The starting design is a nanobody (VHH) modelled against the HTH-type transcriptional regulator McbR from Eubacteriales. It sits with all three CDR loops against a mostly helical surface of the target. Every structure here, and every call on whether binding rises or falls, comes from computation and has not been checked by experiment.

Target sequence: MVLNTALNASAEKSKKQLVYDYLKEQIITNELPPGTLLVERQLCTMLDASRTPIREAIQQLVSENLVTSIPTKGCFVSEVRYEDIAQLYDVREYLEKLAGKLCSQNILPAQLQNLRELAITMTQKLQEGDLDTFYETDTEFHLNLIRYSRNTFLIGSYESLYPQILRITYLIHSVPSGLSEADCYHLKIVDALEHHDPQDAEYQIGEHIRICKANYLKLFAPNLY

Starting binder: QGQLVESGGGLVQPGGSLRLSCADAGDAFILSEMAWYRQAPGKERELVARINFLGIPKYADFVKGRFTISRDNAKSTLYLQMNSLKPEDTAMYYCARTERISLFKKEYYWGQGTRVTVSA

Predicted structure:
């Protein structure tokens, strides 16, 4: 029986890792919405796995705050709350500002060119109405900005927040609101990096994240979560 | 790769019921999101209902509790129970399997469709 051969790349993954990767994707993409009870028996059947890898995968998701364990009631996909979005974006803003300052001093020419190409692609895809590619490129732009800083503690901190950033981005990715205003800052960030101007990089990133945060908070109605 | 084959369509009077089936001969059914779409003459294809791998359904607003989507993973078969049918439900009904190719992108695999006609 050959089922969804993701090619031979999965030959070394444990069952726990396969279950974890699948559930994480389903949570981030809202296929498993906030508040969903994760029933171990059901997951064992659906994912063709014993209880041990299921439990271990769920525990890892709990440790990453994608799942909430409630004593005596079970494990639930974590809520996405207005206050959590606001707090997350406060931290995101300053992590990305730091990345911008470091990159303005130390970015390599090829890295700068990569960010410029991503920014141009984003504007093109937004004009074409291809929001899926726009957001895929947007997440790559911001992650690369962090990685190009080459500060391992900054990268680690951002990566610990990244599943929640993706989850929020996915929830809003089909709603075109304020996208042109926010998008124009991507090239401004790249220009600040090209000019080796850390104060301008910090400013442009700050304005970009502030606009994104404001737009996202407007979209989260109380009845949605 | 397997193909999606719909069945169960037909002619029915208003208020009647039909049960659509979609058999997936492929090997991707159990972990896939499955869905029913419909296309009325002169209109665009629209979602009717979808069901994720855990069996959690979502319905279009126009369904209003009249339809029930379900899946039988042992038979690799998707169902749509349609009750209280109305003339505006007249359409070609399509089974779909979605595959996620990246975080923001899905591909759709479609059956040939089964016709439902509700005579007014």
């Amino acid at each position: 029986m050959v089922l969804n051969t993701a090619l031979n790349a999965s030959a070394e993954k444990s069952k726990k890792q396969l279950v974890y990767d699948y559930l994480k994707e389903q949570i981030i993409t809202n296929e498993l919405p906030p508040g969903t009870l994760l029933v171990e028996r059901q997951l064992c059947t659906m994912l063709d796995a014993s209880r041990t890898p299921i439990r271990e995968a769920i525990q890892q998701l709990v440790s990453e705050n994608l799942v909430t364990s409630i004593p005596t009631k079970g494990c639930f996909v974590s809520e996405v709350r207005y206050e959590d979005i606001a707090q997350l974006y406060d931290v995101r803003e300053y992590l990305e500002k730091l990345a911008g300052k470091l990159c303005s001093q130390n970015i390599l020419p090829a890295q700068l060119q990569n960010l410029r190409e991503l920014a141009i692609t984003m504007t093109q895809k937004l004009q074409e109405g291809d929001l899926d590619t726009f957001y895929e490129t947007d997440t790559e732009f911001h992650l690369n900005l962090i990685r190009y800083s080459r500060n391992t503690f900054l990268i680690g901190s951002y990566e610990s927040l990244y599943p929640q950033i993706l989850r929020i981005t996915y929830l809003i990715h089909s709603v075109p609101s304020g996208l042109s205003e926010a998008d124009c800052y991507h090239l401004k960030i790249v220009d600040a990096l090209e000019h080796h101007d850390p104060q301008d990089a910090e400013y442009q990133i700050g304005e970009h994240i502030r606009i994104c945060k404001a737009n996202y908070l407007k979209l989260f109605a109380p009845n949605l979560y | 790769q397997g193909q999606l084959v719909e069945s169960g369509g037909g002619l029915v009077q208003p208020g009647g019921s039909l049960r659509l089936s979609c058999a997936d001969a492929g090997d991707a059914f159990i972990l896939s999101e499955m869905a029913w779409y419909r296309q009325a003459p002169g209109k665009e294809r629209e979602l009717v209902a979808r069901i994720n791998f855990l069996g959690i359904p979502k319905y279009a607003d126009f369904v209003k509790g009249r339809f029930t989507i379900s899946r039988d993973n042992a038979k690799s078969t998707l169902y749509l129970q349609m009750n209280s049918l109305k003339p505006e439900d007249t359409a070609m009904y399509y089974c779909a399997r979605t595959e996620r190719i990246s975080l923001f992108k899905k591909e759709y695999y479609w059956g040939q469709g089964t016709r439902v006609t509700v005579s007014a």

In the binder's CDR1, I30 rests on target M46, L31 lies against target Y22 and hydrogen-bonds to it through the backbone, and E33 is near the like-charged target E31. In CDR2, N52 hydrogen-bonds to the backbone of target E31, F53 meets target Y22, Q26 and L32, and L54 meets target L32, Q42 and L43.

In CDR3, R100 forms salt bridges with target E25 and E31, leans on T29 and hydrogen-bonds to Y170. Binder L103 touches target I28 and L166, while binder F104 lies among target D132, Y135, E136, T139, T169, Y170 and H173. Binder S102 and K105 make polar contacts with target E136, K105 also engages target T133, and binder K106 pairs with target E31. This design is the first reference. Each variant is made from the current reference and judged against it, and all replacements are in the binder.

F104→Y, in CDR3, leaves predicted binding about the same. The tyrosine stays against target D132, Y135, E136, Y170 and H173 but gives up T139 and T169, and binder K105 stops leaning on target T133. The site appears to accept a hydroxyl on the aromatic ring without gaining anything from it. The reference keeps F104.

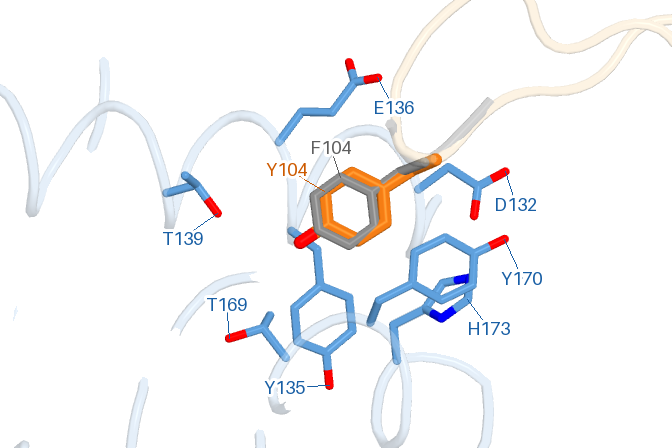
F104→Y among target D132, Y135, E136, T139, T169, Y170 and H173, with the old side chain in gray, the new one in orange and target residues in blue. Only one of the repeated predictions is pictured each time, with dashes for its possible hydrogen bonds; some don't hold up in repeat predictions, and the text doesn't count them.

R100→W with L103→V makes a poorer predicted binder. The variant cannot be placed reliably, so only the old contacts are available to reason from. Tryptophan cannot reproduce the arginine's salt bridges to target E25 and E31, and valine may be too short to span target I28 and L166 as leucine does. Either loss could be responsible, and neither replacement is kept.

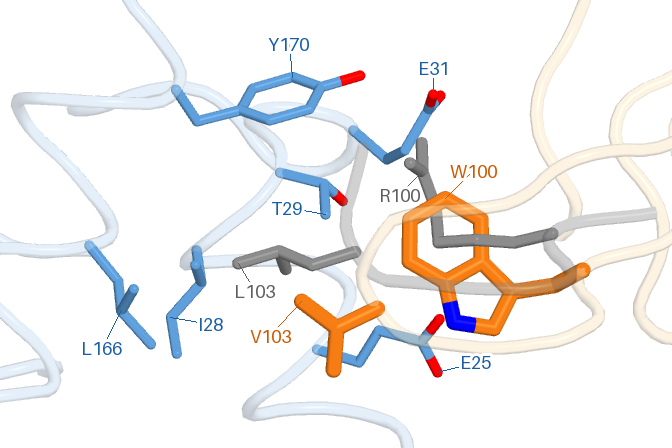
R100→W and L103→V, laid onto the reference pose, with target E25, I28, T29, E31, L166 and Y170.

Pairing R100→P with F104→T is expected to hurt binding, and the resulting pose is uncertain. Proline removes the positive charge facing target E25 and E31 and restricts the CDR3 backbone. Threonine puts a small polar group where a broad ring meets target Y135, Y170 and H173. Both are plausible costs that this variant cannot separate, and the reference stands.

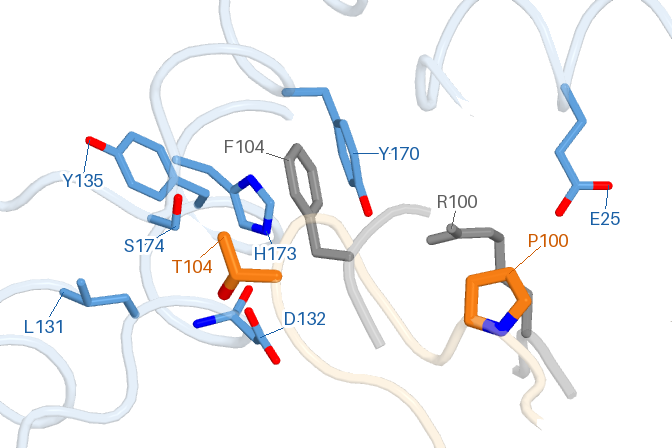
F104→T and R100→P, overlaid on the reference pose, near target E25, D132, Y135, Y170 and H173.

The variant with A28→G in CDR1 and K58→D in CDR2 is a better predicted binder. Binder position 28 has no lasting contact with the target before or after. K58 only grazes target N30, and the aspartate has no steady partner. These contacts do not explain the gain, although loop flexibility or overall charge might contribute. Both replacements enter the reference, in whose model binder F53 also reaches target L43 and M46, and binder L31 reaches target L47.

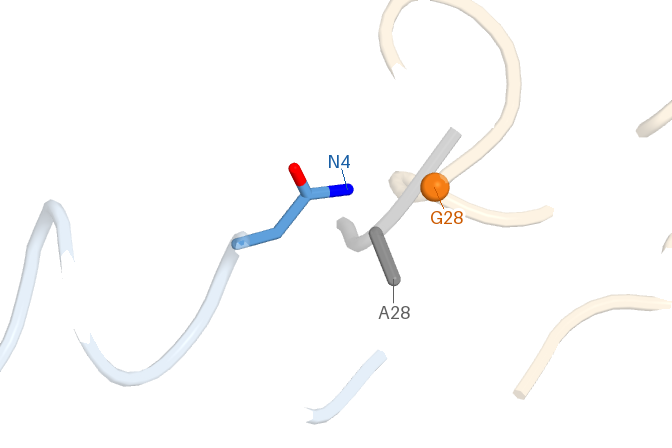
A28→G in the binder, shown with target N4.

Together, N52→M, F53→S and L103→N give a far poorer predicted binder, with no dependable pose. Methionine lacks the amide with which N52 can hydrogen-bond to the backbone of target E31. Serine cannot cover the patch of target Y22, Q26, L32, L43 and M46 that lies under F53, and asparagine brings a polar group to the nonpolar target I28 and L166. Losing hydrophobic contact in both CDR2 and CDR3 is a likely cause, though the share of each replacement is unknown. All are dropped.

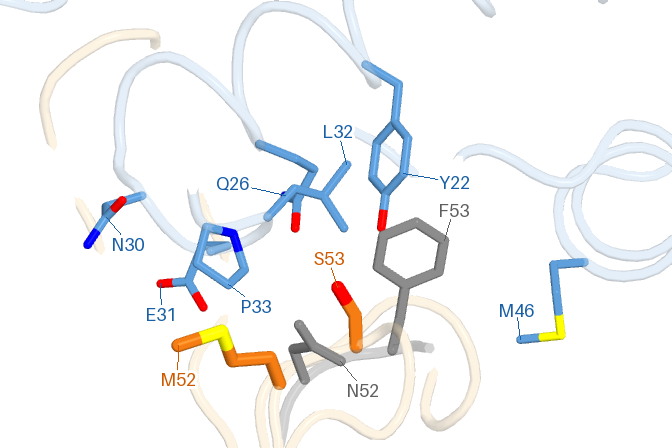
F53→S and N52→M, placed on the reference pose, with target Y22, Q26, E31, L32 and M46.

I56→S, alone in CDR2, is expected to hurt. The isoleucine makes only glancing contact with target T36, yet the serine variant has no trustworthy placement. So light a contact hardly accounts for the result. Perhaps the branched nonpolar side chain shelters the edge of the interface or supports its own loop. I56 stays.

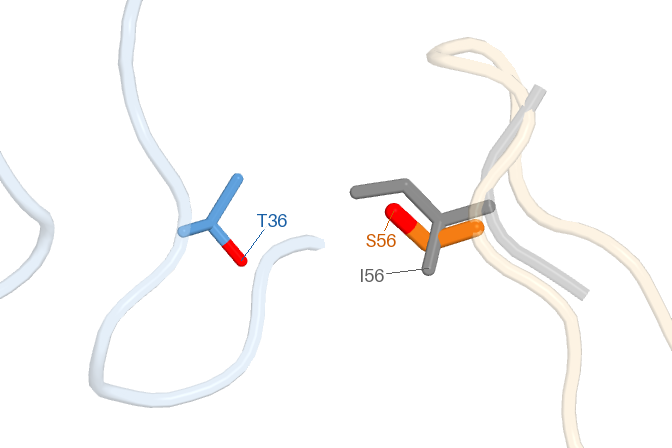
I56→S beside target T36.

Combining I101→L, F104→S and K106→R in CDR3 is expected to hurt a great deal. In the reference, I101 just brushes target V2, F104 occupies the site around target Y135 and Y170, and K106 forms a salt bridge with target E31. The new contacts are too uncertain to read. Leucine and arginine preserve the general chemistry of their positions, which makes the lost ring the leading suspect, but it is not tested alone. The reference is unchanged.

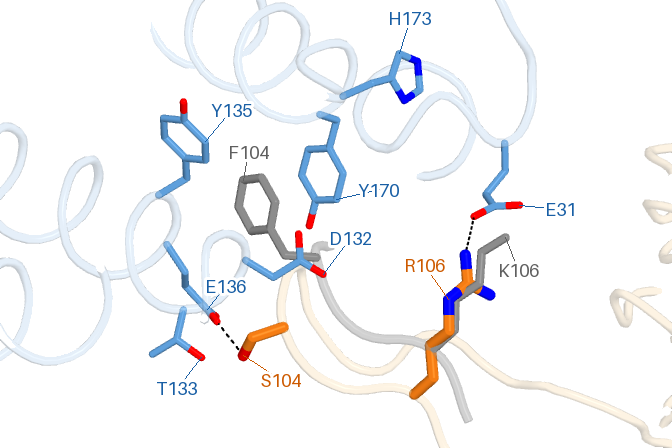
F104→S and K106→R with target E31, D132, Y135, E136, Y170 and H173.

With D27→T, E33→D and L54→D, the nanobody is a much poorer predicted binder and settles into no clear pose. Binder D27 has no steady target contact to lose. Aspartate at binder position 33 shortens the side chain but retains the negative charge that lies near target E31. At position 54, a carboxylate replaces a leucine resting on target L32 and Q42. Burying that charge could be costly, especially on an already acidic surface, though the effects are entangled. None is carried forward.

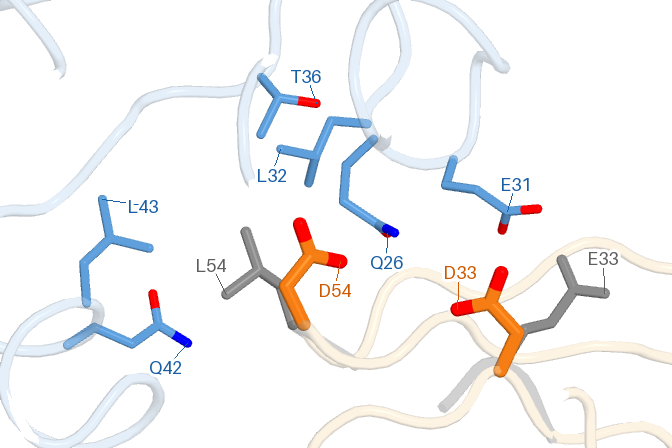
L54→D and E33→D, superposed on the reference pose, with target Q26, E31, L32, T36, Q42 and L43.

I30→M, L103→I and K105→N come out roughly even with the reference in predicted binding. Binder M30 sits on target M46 just as the isoleucine does. I103 keeps target I28 and trades L166 for T29. N105 hydrogen-bonds to target E136 in place of the lysine's contacts with D132 and T133. The salt bridges from binder R100 to target E25 and from binder K106 to target E31 also disappear. These changes may each be minor, or may cancel, and the variant is not adopted.

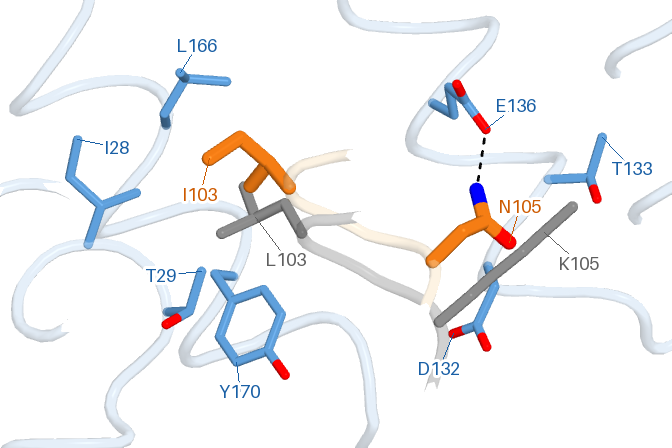
L103→I and K105→N with target I28, T29, D132, T133, E136, L166 and Y170.

L31→F plus F104→R yields a far poorer predicted binder, whose position on the target is unresolved. Binder L31 fits against target Y22 and L47, where a rigid phenyl ring might crowd its neighbours and disturb the backbone hydrogen bond to Y22. Arginine at 104 could in principle pair with target D132 or E136, but its flexible, charged side chain may be a weak substitute for a ring against Y135 and Y170. Either could explain the drop, and both are discarded.

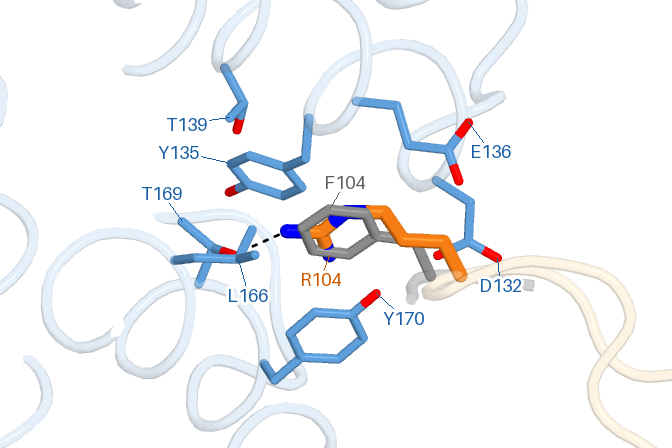
F104→R among target D132, Y135, E136, T139, L166, T169 and Y170.

S102→G, L103→I and F104→W, consecutive in CDR3, are expected to help. Glycine gives up the serine's hydrogen bond to target E136 and only skims target E25. I103 leaves target L166 and lies against E25, I28, T29 and Y170. W104 holds target Y135, E136, T169, Y170 and H173 while releasing D132 and T139. Nearby, binder R100 loses its salt bridge to target E25 but gains a hydrogen bond to T29 and close contact with E31. Binder K105 loses its contact with target D132 and its hydrogen bond to T133.

One reading is that a flexible glycine lets the loop settle around the larger indole. The credit belongs to the combination, however, and L103→I has also appeared in a variant with no net gain. All three replacements pass into the reference.

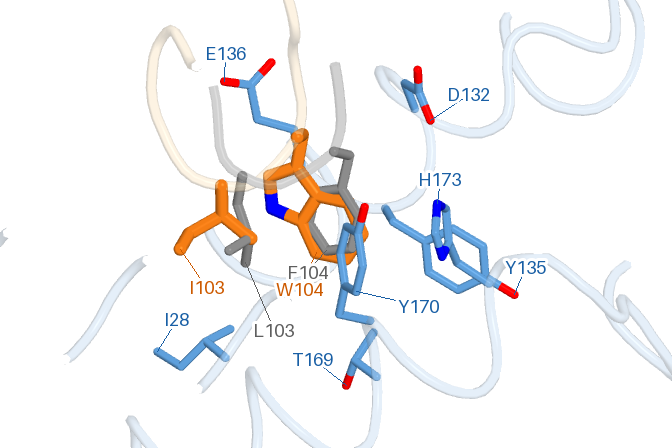
F104→W and L103→I with target I28, D132, Y135, E136, T169, Y170 and H173.

F53→Y, in CDR2, makes a far poorer predicted binder. The phenylalanine is surrounded by target Y22, Q26, L32, L43 and M46, and no reliable pose emerges for the tyrosine. Since the only difference is a hydroxyl, the likely explanation is a snug, largely nonpolar pocket that offers it neither room nor a hydrogen-bond partner. The same replacement is neutral at binder position 104, so how conservative a change is depends on its surroundings. F53 is retained.

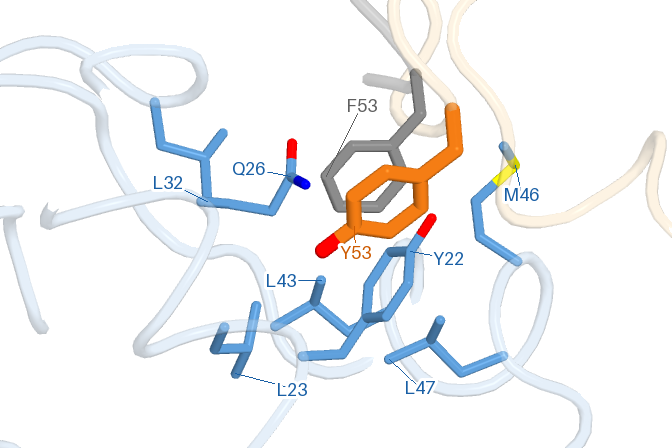
F53→Y among target Y22, L23, Q26, L32, L43, M46 and L47.

L54→N with G102→A is expected to hurt severely, and the modelled complex is too uncertain to give new contacts. Asparagine is close to leucine in size but polar, so it may suit target L32 less well. That would agree with the variant carrying aspartate at 54, although neither isolates the position. Alanine could also restrict a backbone turn that glycine permits near target E25. The reference keeps L54 and G102.

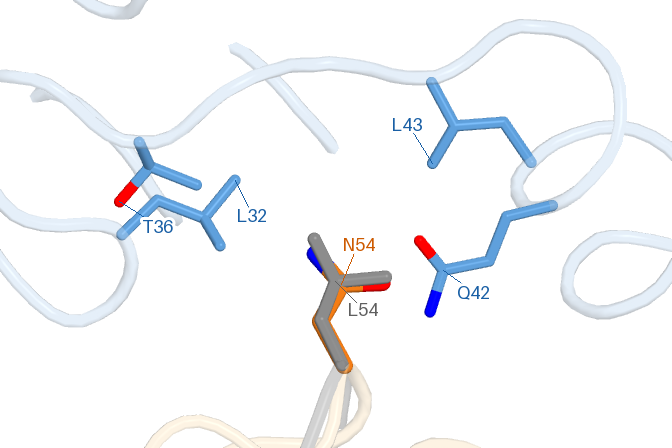
L54→N, laid onto the reference pose, with target L32, T36, Q42 and L43.

The T98→I variant, altered near the base of CDR3, is a poorer predicted binder. Neither side chain keeps in contact with the target. Elsewhere, binder K106 gains a salt bridge to target E31, while binder R100 stops resting against that residue. An indirect shift of the loop is possible, but the contacts give no clear reason for the loss. T98 remains.

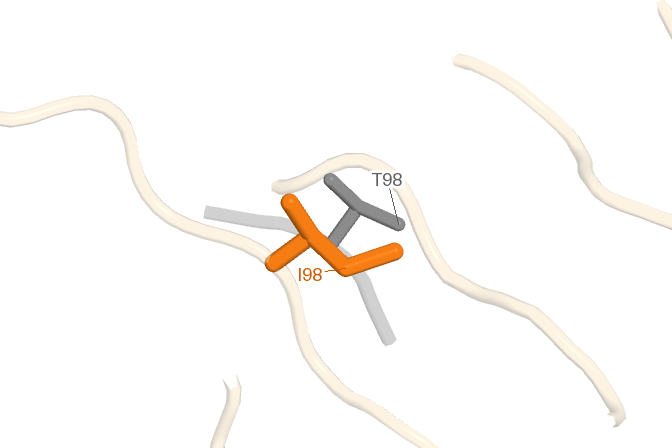
T98→I, with no target residue near enough to be drawn.

E33→M, in CDR1, gives a far better predicted binder. The glutamate holds a negative charge close to target E31, whereas the neutral methionine lies directly against that residue. Binder K105 also regains a salt bridge with target E136. As the only replacement, E33→M takes the credit, probably because it removes repulsion and adds packing at once. The variant containing E33→D, which keeps the charge, is consistent with this but has other replacements that cloud the comparison. M33 joins the reference.

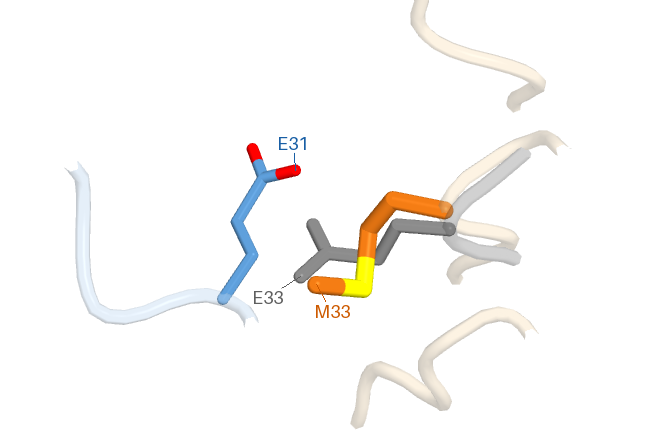
E33→M beside target E31.

This reference is the best design overall, carrying A28→G, E33→M, K58→D, S102→G, L103→I and F104→W. It is a far better predicted binder than the start, and its interface is modelled with moderate confidence.

Final binder: QGQLVESGGGLVQPGGSLRLSCADAGDGFILSMMAWYRQAPGKERELVARINFLGIPDYADFVKGRFTISRDNAKSTLYLQMNSLKPEDTAMYYCARTERIGIWKKEYYWGQGTRVTVSA

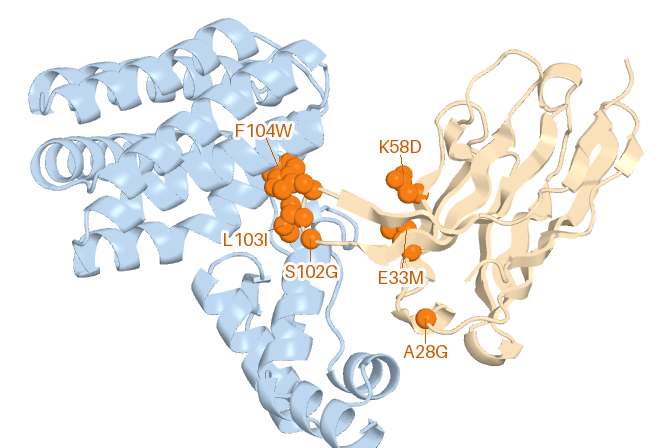
The whole final complex, with the target in pale blue, the binder in pale orange and the side chains that differ from the start as orange spheres.

The predictions favor a binder with two aromatic anchors and no acidic side chain facing target E31. One anchor is F53, set among target Y22, L32, L43 and M46, where even tyrosine is strongly disfavored. Nonpolar binder residues accompany it: L31 on target Y22 and L47, L54 on target L32 and Q42, and I56 on target T36. The other is position 104, against target Y135, Y170 and H173. Phenylalanine and tyrosine fare alike there, and tryptophan is favored in combination with G102 and I103.

Around target E31, the favored arrangement is a neutral methionine at binder position 33, N52 hydrogen-bonding to the target backbone, and a positive R100 that forms a salt bridge while also reaching target T29 and Y170. Binder K105 pairs with target E136 but seems more replaceable. The predictions argue against glutamate at 33, serine at 56 and isoleucine at 98. On the less direct evidence of combined replacements, they also argue against removing R100, making 53, 54 or 103 polar, or giving up the aromatic ring at 104.